# Shaping a nanobody against a DUF995 protein

A methionine sits on a target loop beside a stretch of strands, offering a flexible, oily side chain and a backbone that can form hydrogen bonds. It belongs to a DUF995 domain-containing protein from an Alphaproteobacteria bacterium, and the binder is a 113-residue nanobody.

Target sequence: MRLDIGGMTLALALCTAAPGASAQGVLKLAQAASPSESATAQRLVGVAAWNTLVGNSLTGKEDGETLVEYYAPDGTAKSMLGNEISTGKWALVGETICFQYSDQNEMECYKLEVMGNTVTFTDQKGTGTRYEILKGNPKGL

Starting nanobody: EVQLVESGGGVVQPGGSLRLSCVASRIISDLPFMAWYRQTPGNQRDWLATIAIGGSTIYADSVKGRFTVSRDNAKNTVYLQMNSLRPEDTALYYCRDLVNNYWGQGTLVTVSS

Predicted structure:
């Protein structure tokens, strides 16, 4: 009589799911490894991209130092590179965002692209730099 | 508050030049970004040029090489020098405080023979 093995084999449908889950897991992991191309990824440019950063911060690396910048709604920008803090102003200029920091003579202007939690700042020469968006003002800048 | 007053508009022949002025009611060294826009009937205002407190400038492609923005802190004034004017430059020209979002009332430029 082969009674419970049929029931335990149905629980093996659970085990088959587990090894098949390994194959499905690999396939799902591979699909999960490319989630940035899903329909849920939102690409924003220009003013729409900048609006996602107002009241928020970004972080990344510059010359081996950690950079954090905060963009206040009143047009103030705060930049922390390593332990050095700089204060500036931001404004939308045409389709770009421009910054004037108090320790700099030149205005810096960029085109923006936001994809999910990543923002790319592209300078006038076409050089793009990627940063991660941080909610709010976590460094208290 | 800032009040901005444009002047220097007028009628000019194609190929001619005009200099527009924008006088601010407060010291423009407190205004980090000043800009010029223009508007034709039935259209939105188009950005032309911006000048930062440090003196650096950026221009729309449509006016690069023909227009020059400058500022004179002693006179609380921003200028737009317009050269090689064309009929399509006919518009109402505005200056703007970009940070505080104040606009002037505009000055009319007409380019026609």
């Amino acid at each position: 009589m082969r009674l419970d093995i049929g029931g335990m084999t149905l629980a093996l449908a659970l085990c088959t799911a587990a090894p098949g889950a390994s194959a499905q897991g690999v396939l799902k992991l591979a699909q999960a490894a490319s989630p940035s191309e899903s329909a849920t990824a939102q690409r924003l440019v220009g003013v729409a991209a900048w609006n996602t950063l107002v009241g928020n911060s970004l972080t990344g690396k510059e010359d081996g130092e950690t950079l954090v910048e905060y963009y206040a709604p009143d047009g103030t920008a705060k930049s922390m590179l390593g332990n050095e803090i700089s204060t500036g102003k931001w404004a939308l200029v045409g389709e770009t965002i421009c910054f004037q920091y108090s320790d700099q003579n030149e205005m810096e202007c960029y085109k923006l692209e936001v994809m999910g939690n990543t923002v790319t700042f592209t300078d006038q020469k076409g050089t793009g730099t990627r940063y991660e968006i941080l909610k709010g003002n976590p460094k208290g800048l | 508050e800032v009040q901005l007053v444009e002047s220097g508009g007028g009628v000019v022949q194609p190929g001619g030049s005009l200099r527009l002025s924008c006088v601010a009611s407060r010291i423009i060294s407190d205004l980090p970004f000043m800009a010029w826009y223009r508007q034709t009937p039935g259209n939105q205002r188009d950005w032309l040029a911006t000048i930062a407190i440090g003196g650096s400038t950026i221009y729309a492609d449509s006016v690069k090489g023909r227009f020059t923005v400058s500022r004179d802190n002693a006179k609380n004034t921003v200028y737009l020098q317009m050269n090689s004017l064309r009929p399509e430059d006919t518009a109402l020209y505005y200056c703007r405080d970009l940070v505080n979002n104040y606009w002037g009332q505009g000055t009319l430029v007409t380019v026609s023979s």

Every structure and change in binding here comes from computation, not measurement. Numbering runs sequentially along each chain, not by an antibody scheme.

That methionine is M107. In the starting model, binder F33 in CDR1 lies against it and target K89, W90, A91, C98, F99 and Q100. Binder A52, S56 and I58 in CDR2 also gather around M107, while binder W47 and T50 meet target V93. Each trial mutates the parent, meaning the best design so far, and is judged against it.

## Trial 1: G54->N

Q: Is G54->N predicted to harm or help the complex?

A: It is predicted to be very harmful. Binder G54, in CDR2, only grazes target Q100 and N105, and with asparagine the model finds no reliable binding arrangement. The new side chain may be too large for this spot or ill suited to the loop's shape. The parent stays.

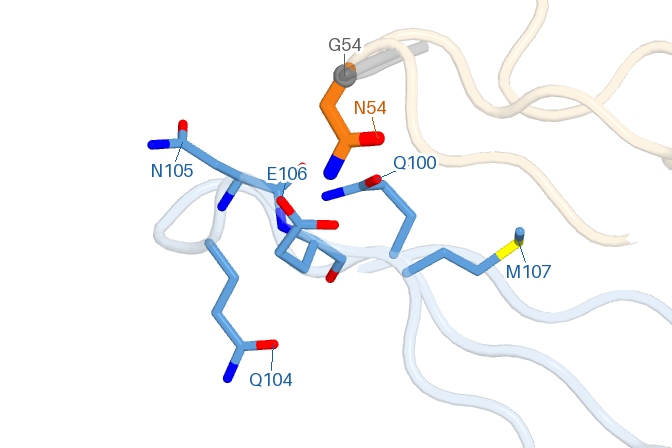
G54->N laid onto the parent's pose near target Q100, N105 and M107, with the old side chain gray, the new one orange and target residues blue. Each close-up shows one of several predicted models, with close polar atoms joined by dashes; the text follows the consensus of the predictions, so the two can differ.

## Trial 2: F33->Q + T50->I

Q: Is the F33->Q + T50->I variant expected to keep, gain or lose binding?

A: It is likely to lose a great deal. In the parent, binder F33 spans the target's strands and M107, and binder T50 touches V93. The variant cannot be placed with confidence. Replacing a central aromatic ring with a polar amide is a plausible cause, but neither mutation is tested alone. Both are dropped.

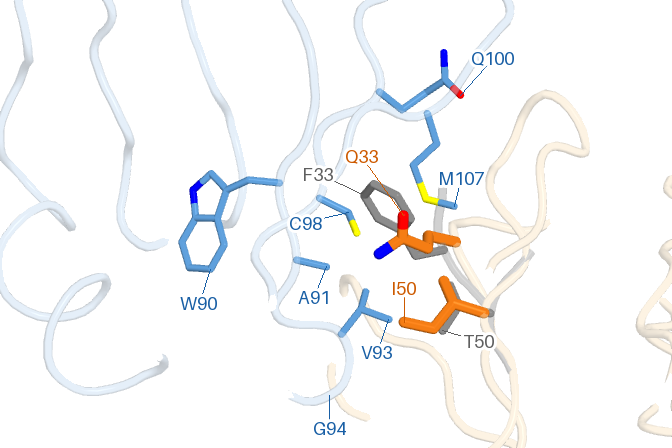
F33->Q + T50->I laid onto the parent's pose near target W90, A91, V93, C98 and M107.

## Trial 3: G54->S

Q: Does G54->S make the nanobody bind better in the model?

A: Yes, predicted binding goes up. Where glycine made only glancing contact, binder S54 hydrogen-bonds to target Q100 and the backbone of N105. Serine seems small enough to fit where asparagine does not, while adding a hydroxyl for these polar neighbours. This variant becomes the parent.

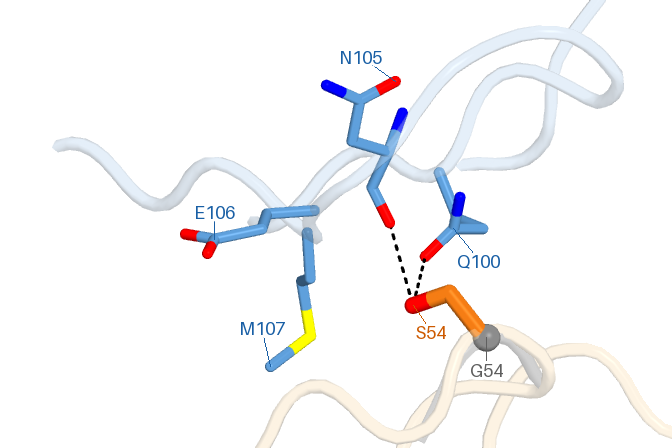
G54->S beside target Q100, N105, E106 and M107.

## Trial 4: T50->L

Q: How does T50->L compare with the parent in predicted affinity?

A: It outperforms the parent. In CDR2, threonine reaches only target V93, whereas leucine also reaches C98 and M107. A longer, nonpolar side chain probably fills this hydrophobic patch better. Binder L98 gains contact with target V93 too, although binder S54 loses its bond to the N105 backbone and binder S56 loses touch with E106. L50 is carried forward alongside S54.

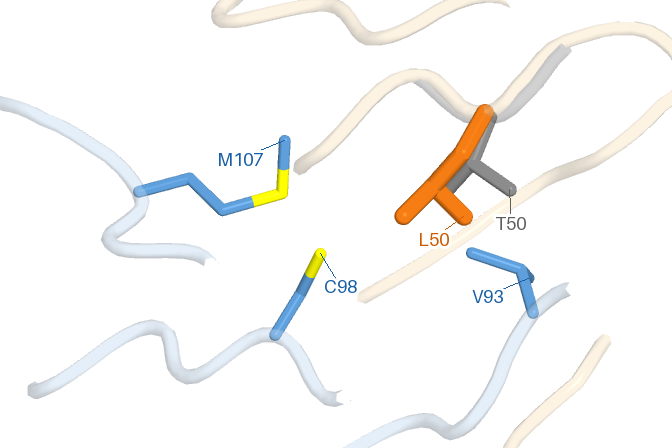
T50->L by target V93, C98 and M107, with the old binder laid onto the new pose.

## Trial 5: S56->W + L98->T

Q: Is S56->W + L98->T predicted to outperform the parent?

A: No, it underperforms badly. In the parent, binder S56 rests against target M107 and hydrogen-bonds to its backbone, while binder L98 in CDR3 covers target A91 and V93. No dependable complex emerges for the variant. Tryptophan may crowd the target loop, or threonine may cover the strand poorly, and the trial cannot separate these explanations. The parent stays.

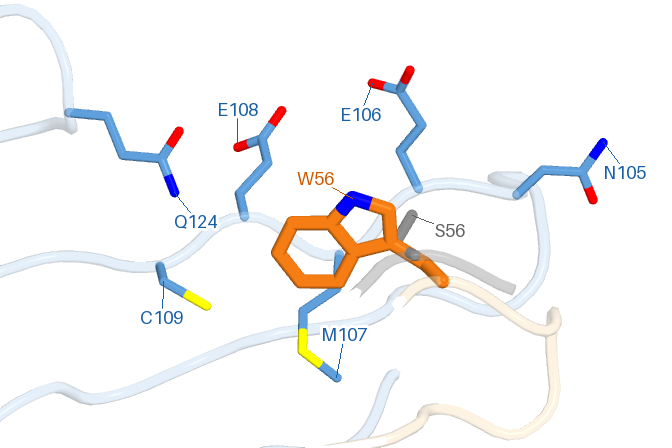
S56->W near target N105, E106, M107, E108 and C109.

## Trial 6: R96->I

Q: Does the model find R96->I harmful or helpful?

A: Neither; it is roughly neutral. Binder position 96, in CDR3, has no lasting contact with the target as arginine or isoleucine. Binder L98 slips off target V93 without evident cost. The positive charge appears dispensable, but the parent keeps R96.

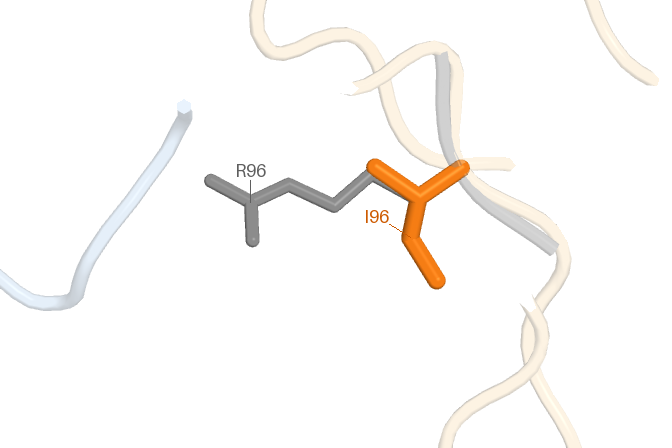
R96->I with the old binder laid onto the new pose and no target residue close enough to draw.

## Trial 7: R96->P

Q: Should the R96->P variant be expected to keep, gain or lose binding?

A: It is likely to lose much of it. Neither arginine nor proline holds a steady contact, but binder L98 now leaves both target A91 and V93. Proline restricts the backbone and lacks an amide hydrogen, so it may distort the base of CDR3 and displace L98. The mutation is discarded.

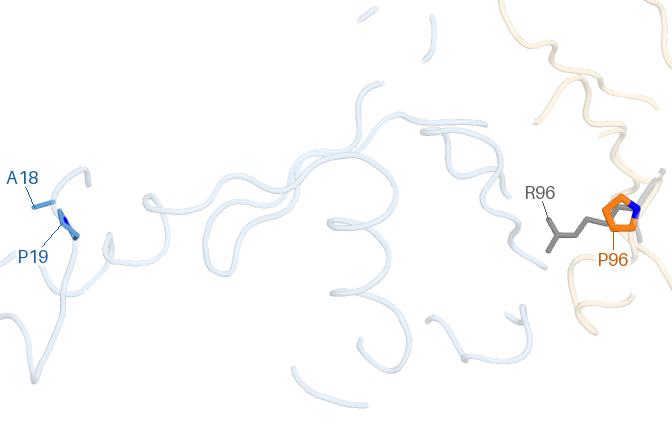
R96->P with target A18 and P19.

## Trial 8: R96->N

Q: Does R96->N improve modelled binding?

A: No, it stays about the same. Like arginine, asparagine at binder position 96 has no persistent partner on the target. Together with isoleucine, it suggests that polar and nonpolar side chains can both be tolerated here. The parent is unchanged.

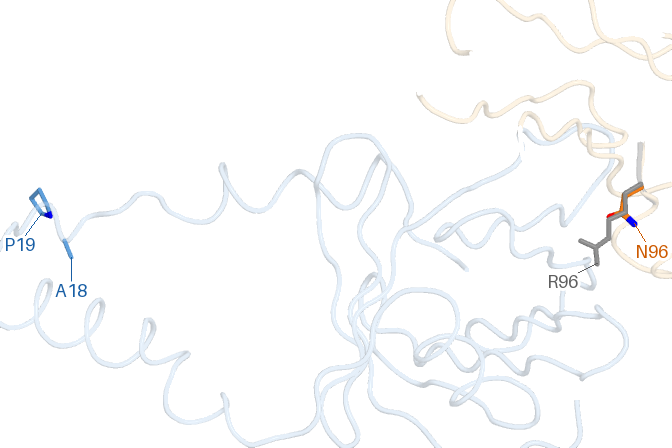
R96->N with target A18 and P19.

## Trial 9: S56->T

Q: How does the predicted affinity of S56->T compare with the parent's?

A: It falls far short. Binder T56 keeps both serine's hydrogen bond to the target M107 backbone and its contact with that residue, so the contacts do not explain the loss. Even one added methyl group can matter, and S56 stays.

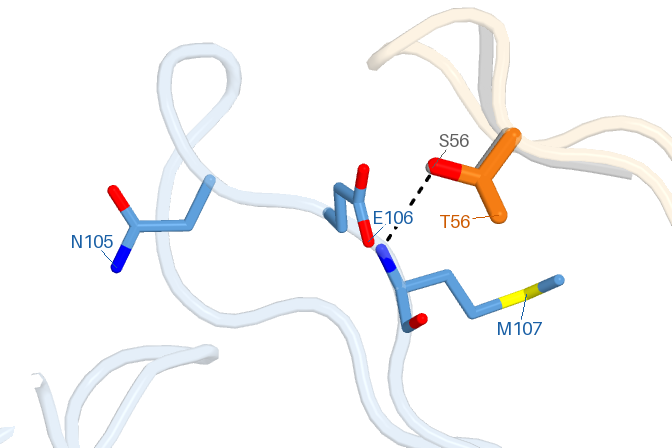
S56->T beside target N105, E106 and M107.

## Trial 10: R96->E

Q: Is R96->E expected to outperform the parent at binding?

A: No, it underperforms. Binder position 96 still makes no steady target contact, and the only gain is binder I53 touching target D103, which does not account for the decline. Since uncharged isoleucine and asparagine are tolerated, the added negative charge may be the problem. R96 is retained.

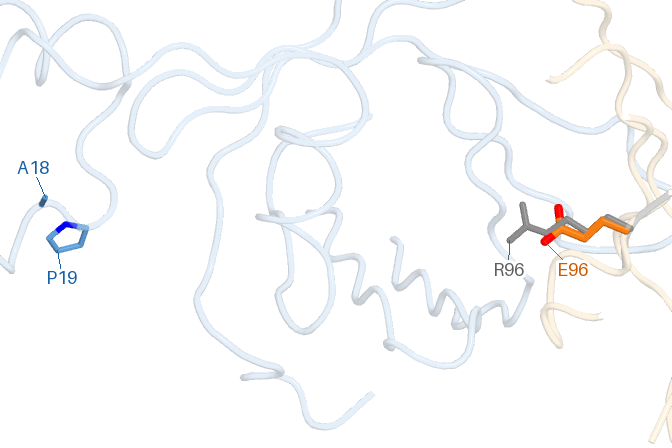
R96->E with target A18 and P19.

## Trial 11: P32->T + L98->M

Q: Is P32->T + L98->M computed to harm or help the complex?

A: It is computed to help. In CDR1, binder T32 keeps proline's contact with target K89 and adds Q100, and binder D30 forms a salt bridge with K89. In CDR3, binder M98 keeps leucine's contact with target A91 but gives up V93. Removing proline may let CDR1 settle closer to the lysine, though neither mutation can take sole credit. Both enter the new parent.

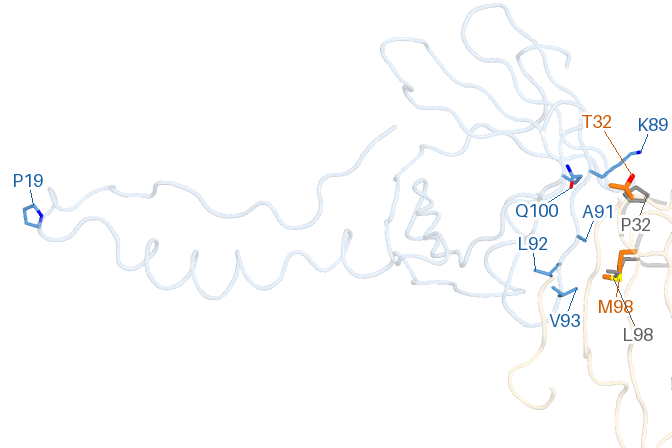
P32->T + L98->M near target K89, A91, V93 and Q100.

## Trial 12: S56->Y

Q: Is the S56->Y variant predicted to keep, gain or lose binding?

A: It is likely to lose binding. Binder Y56 lies against target E106 and M107 but lacks serine's hydrogen bond to the M107 backbone. Binder I58 gains contact with target C98, while binder A52 loses contact with Q100. The missing bond may contribute, yet threonine keeps it and fares worse still, so serine's small size may matter too. The parent stays.

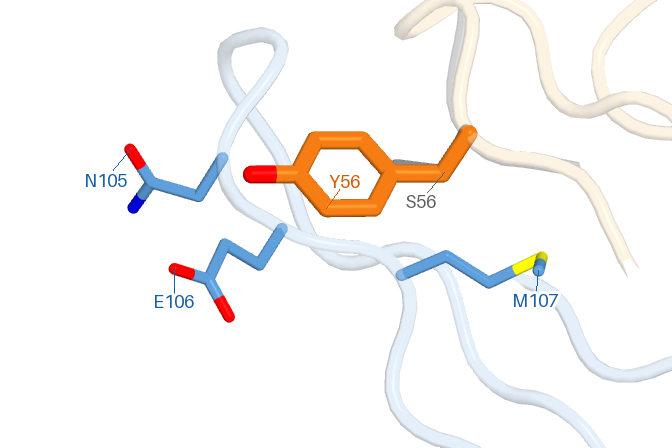
S56->Y beside target N105, E106 and M107.

## Trial 13: L50->T + M98->L

Q: Does L50->T + M98->L strengthen predicted binding?

A: No, the variant is predicted to bind worse. Both binder positions return to their starting residues. T50 keeps target V93 but loses C98 and M107, while L98 touches A91 as methionine does. Binder A52 also loses target Q100, and binder I58 loses C109. The decline agrees with trial 4, which isolates leucine's benefit at position 50, but leaves position 98's share unresolved. L50 and M98 stay.

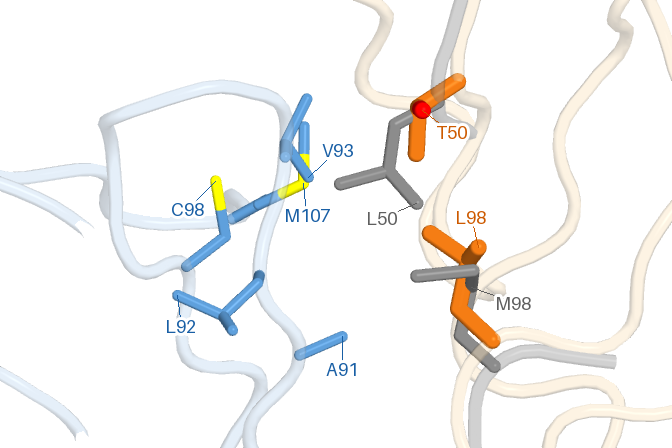
L50->T + M98->L near target A91, V93, C98 and M107.

## Trial 14: A52->P + S54->N

Q: How does A52->P + S54->N compare with the parent in computed affinity?

A: It falls far below the parent. Binder A52 nestles against target Q100 and M107, and binder S54 hydrogen-bonds to Q100, but the variant has no trustworthy docked position. Asparagine at 54 is damaging alone in trial 1 and may suffice here, so proline's own effect is unknown. Neither is kept.

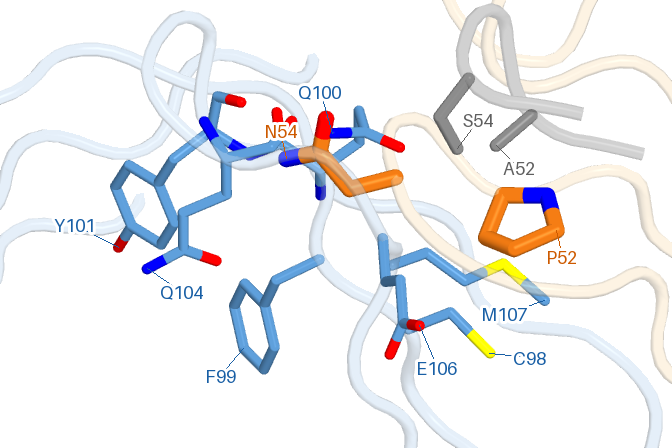
A52->P + S54->N laid onto the parent's pose near target Q100, E106 and M107.

## Trial 15: T32->G

Q: Does T32->G outperform the parent in the prediction?

A: No, it underperforms by a wide margin. Binder T32 leans on target K89 and Q100, and with glycine the model cannot settle on a complex. Proline and threonine both provide a side chain and limit backbone motion, so glycine may cost both contact and order next to binder F33. T32 stays.

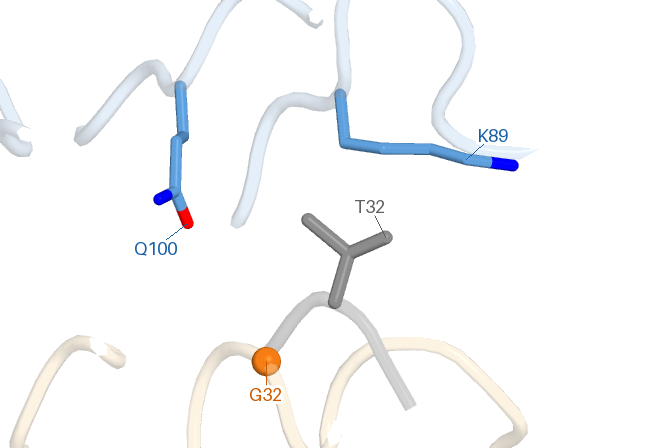
T32->G beside target K89 and Q100.

## Trial 16: L50->F

Q: Is L50->F expected to be harmful or helpful?

A: It is expected to be very harmful. Binder L50 fits against target V93, C98 and M107, whereas the phenylalanine variant yields no convincing complex. The patch seems to have limited room, with threonine underfilling it and a rigid ring exceeding it. L50 stays.

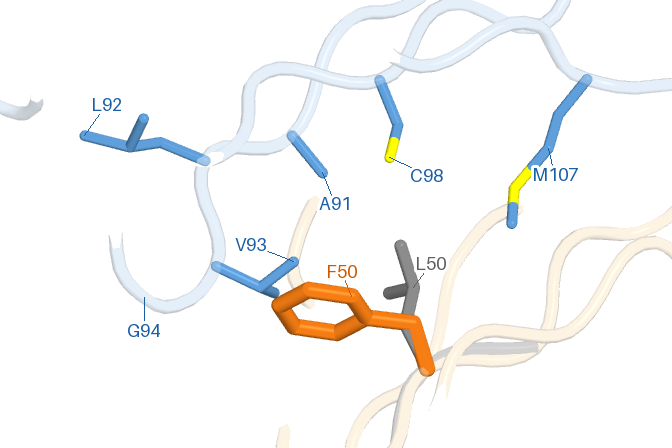
L50->F laid onto the parent's pose near target V93, C98 and M107.

## The best design

The design from trial 11 is the best overall, carrying P32->T + T50->L + G54->S + L98->M. Its interface is modelled with confidence, and it is predicted to bind far better than the start.

Final nanobody: EVQLVESGGGVVQPGGSLRLSCVASRIISDLTFMAWYRQTPGNQRDWLALIAISGSTIYADSVKGRFTVSRDNAKNTVYLQMNSLRPEDTALYYCRDMVNNYWGQGTLVTVSS

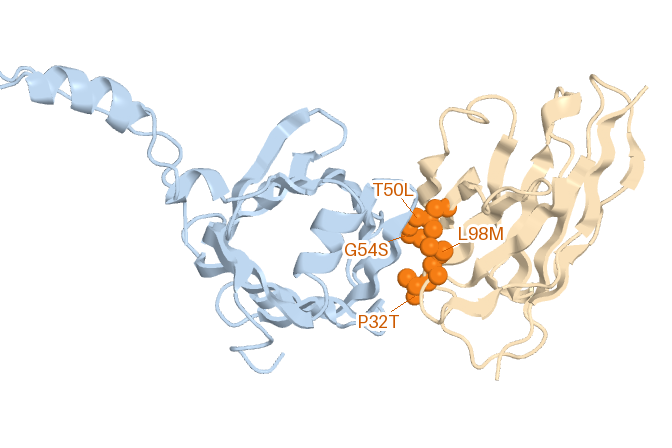
The final complex, with the target pale blue, the binder pale orange and side chains that differ from the start as orange spheres.

## What this target wants from a binder

The predictions favor a hydrophobic core across the target's strands and M107. Binder F33 supplies a broad aromatic face, though its role is never tested alone, and position 50 does best with leucine against target V93, C98 and M107. Binder W47 on V93, I58 on M107 and C109, and M98 on A91 extend this nonpolar surface.

Along the target's loop and Q100, the predictions favor small side chains: binder S54 bonding to Q100 and S56 bonding to the M107 backbone, with A52 tucked nearby and I53 also touching Q100. Target K89 is met by binder T32, V99 and the negative charge of D30.

The predictions argue against glycine at binder position 32, phenylalanine at 50, asparagine at 54, and threonine or tyrosine at 56. Binder position 96 makes no steady contact and accepts arginine, isoleucine or asparagine, but glutamate and especially proline are best avoided there.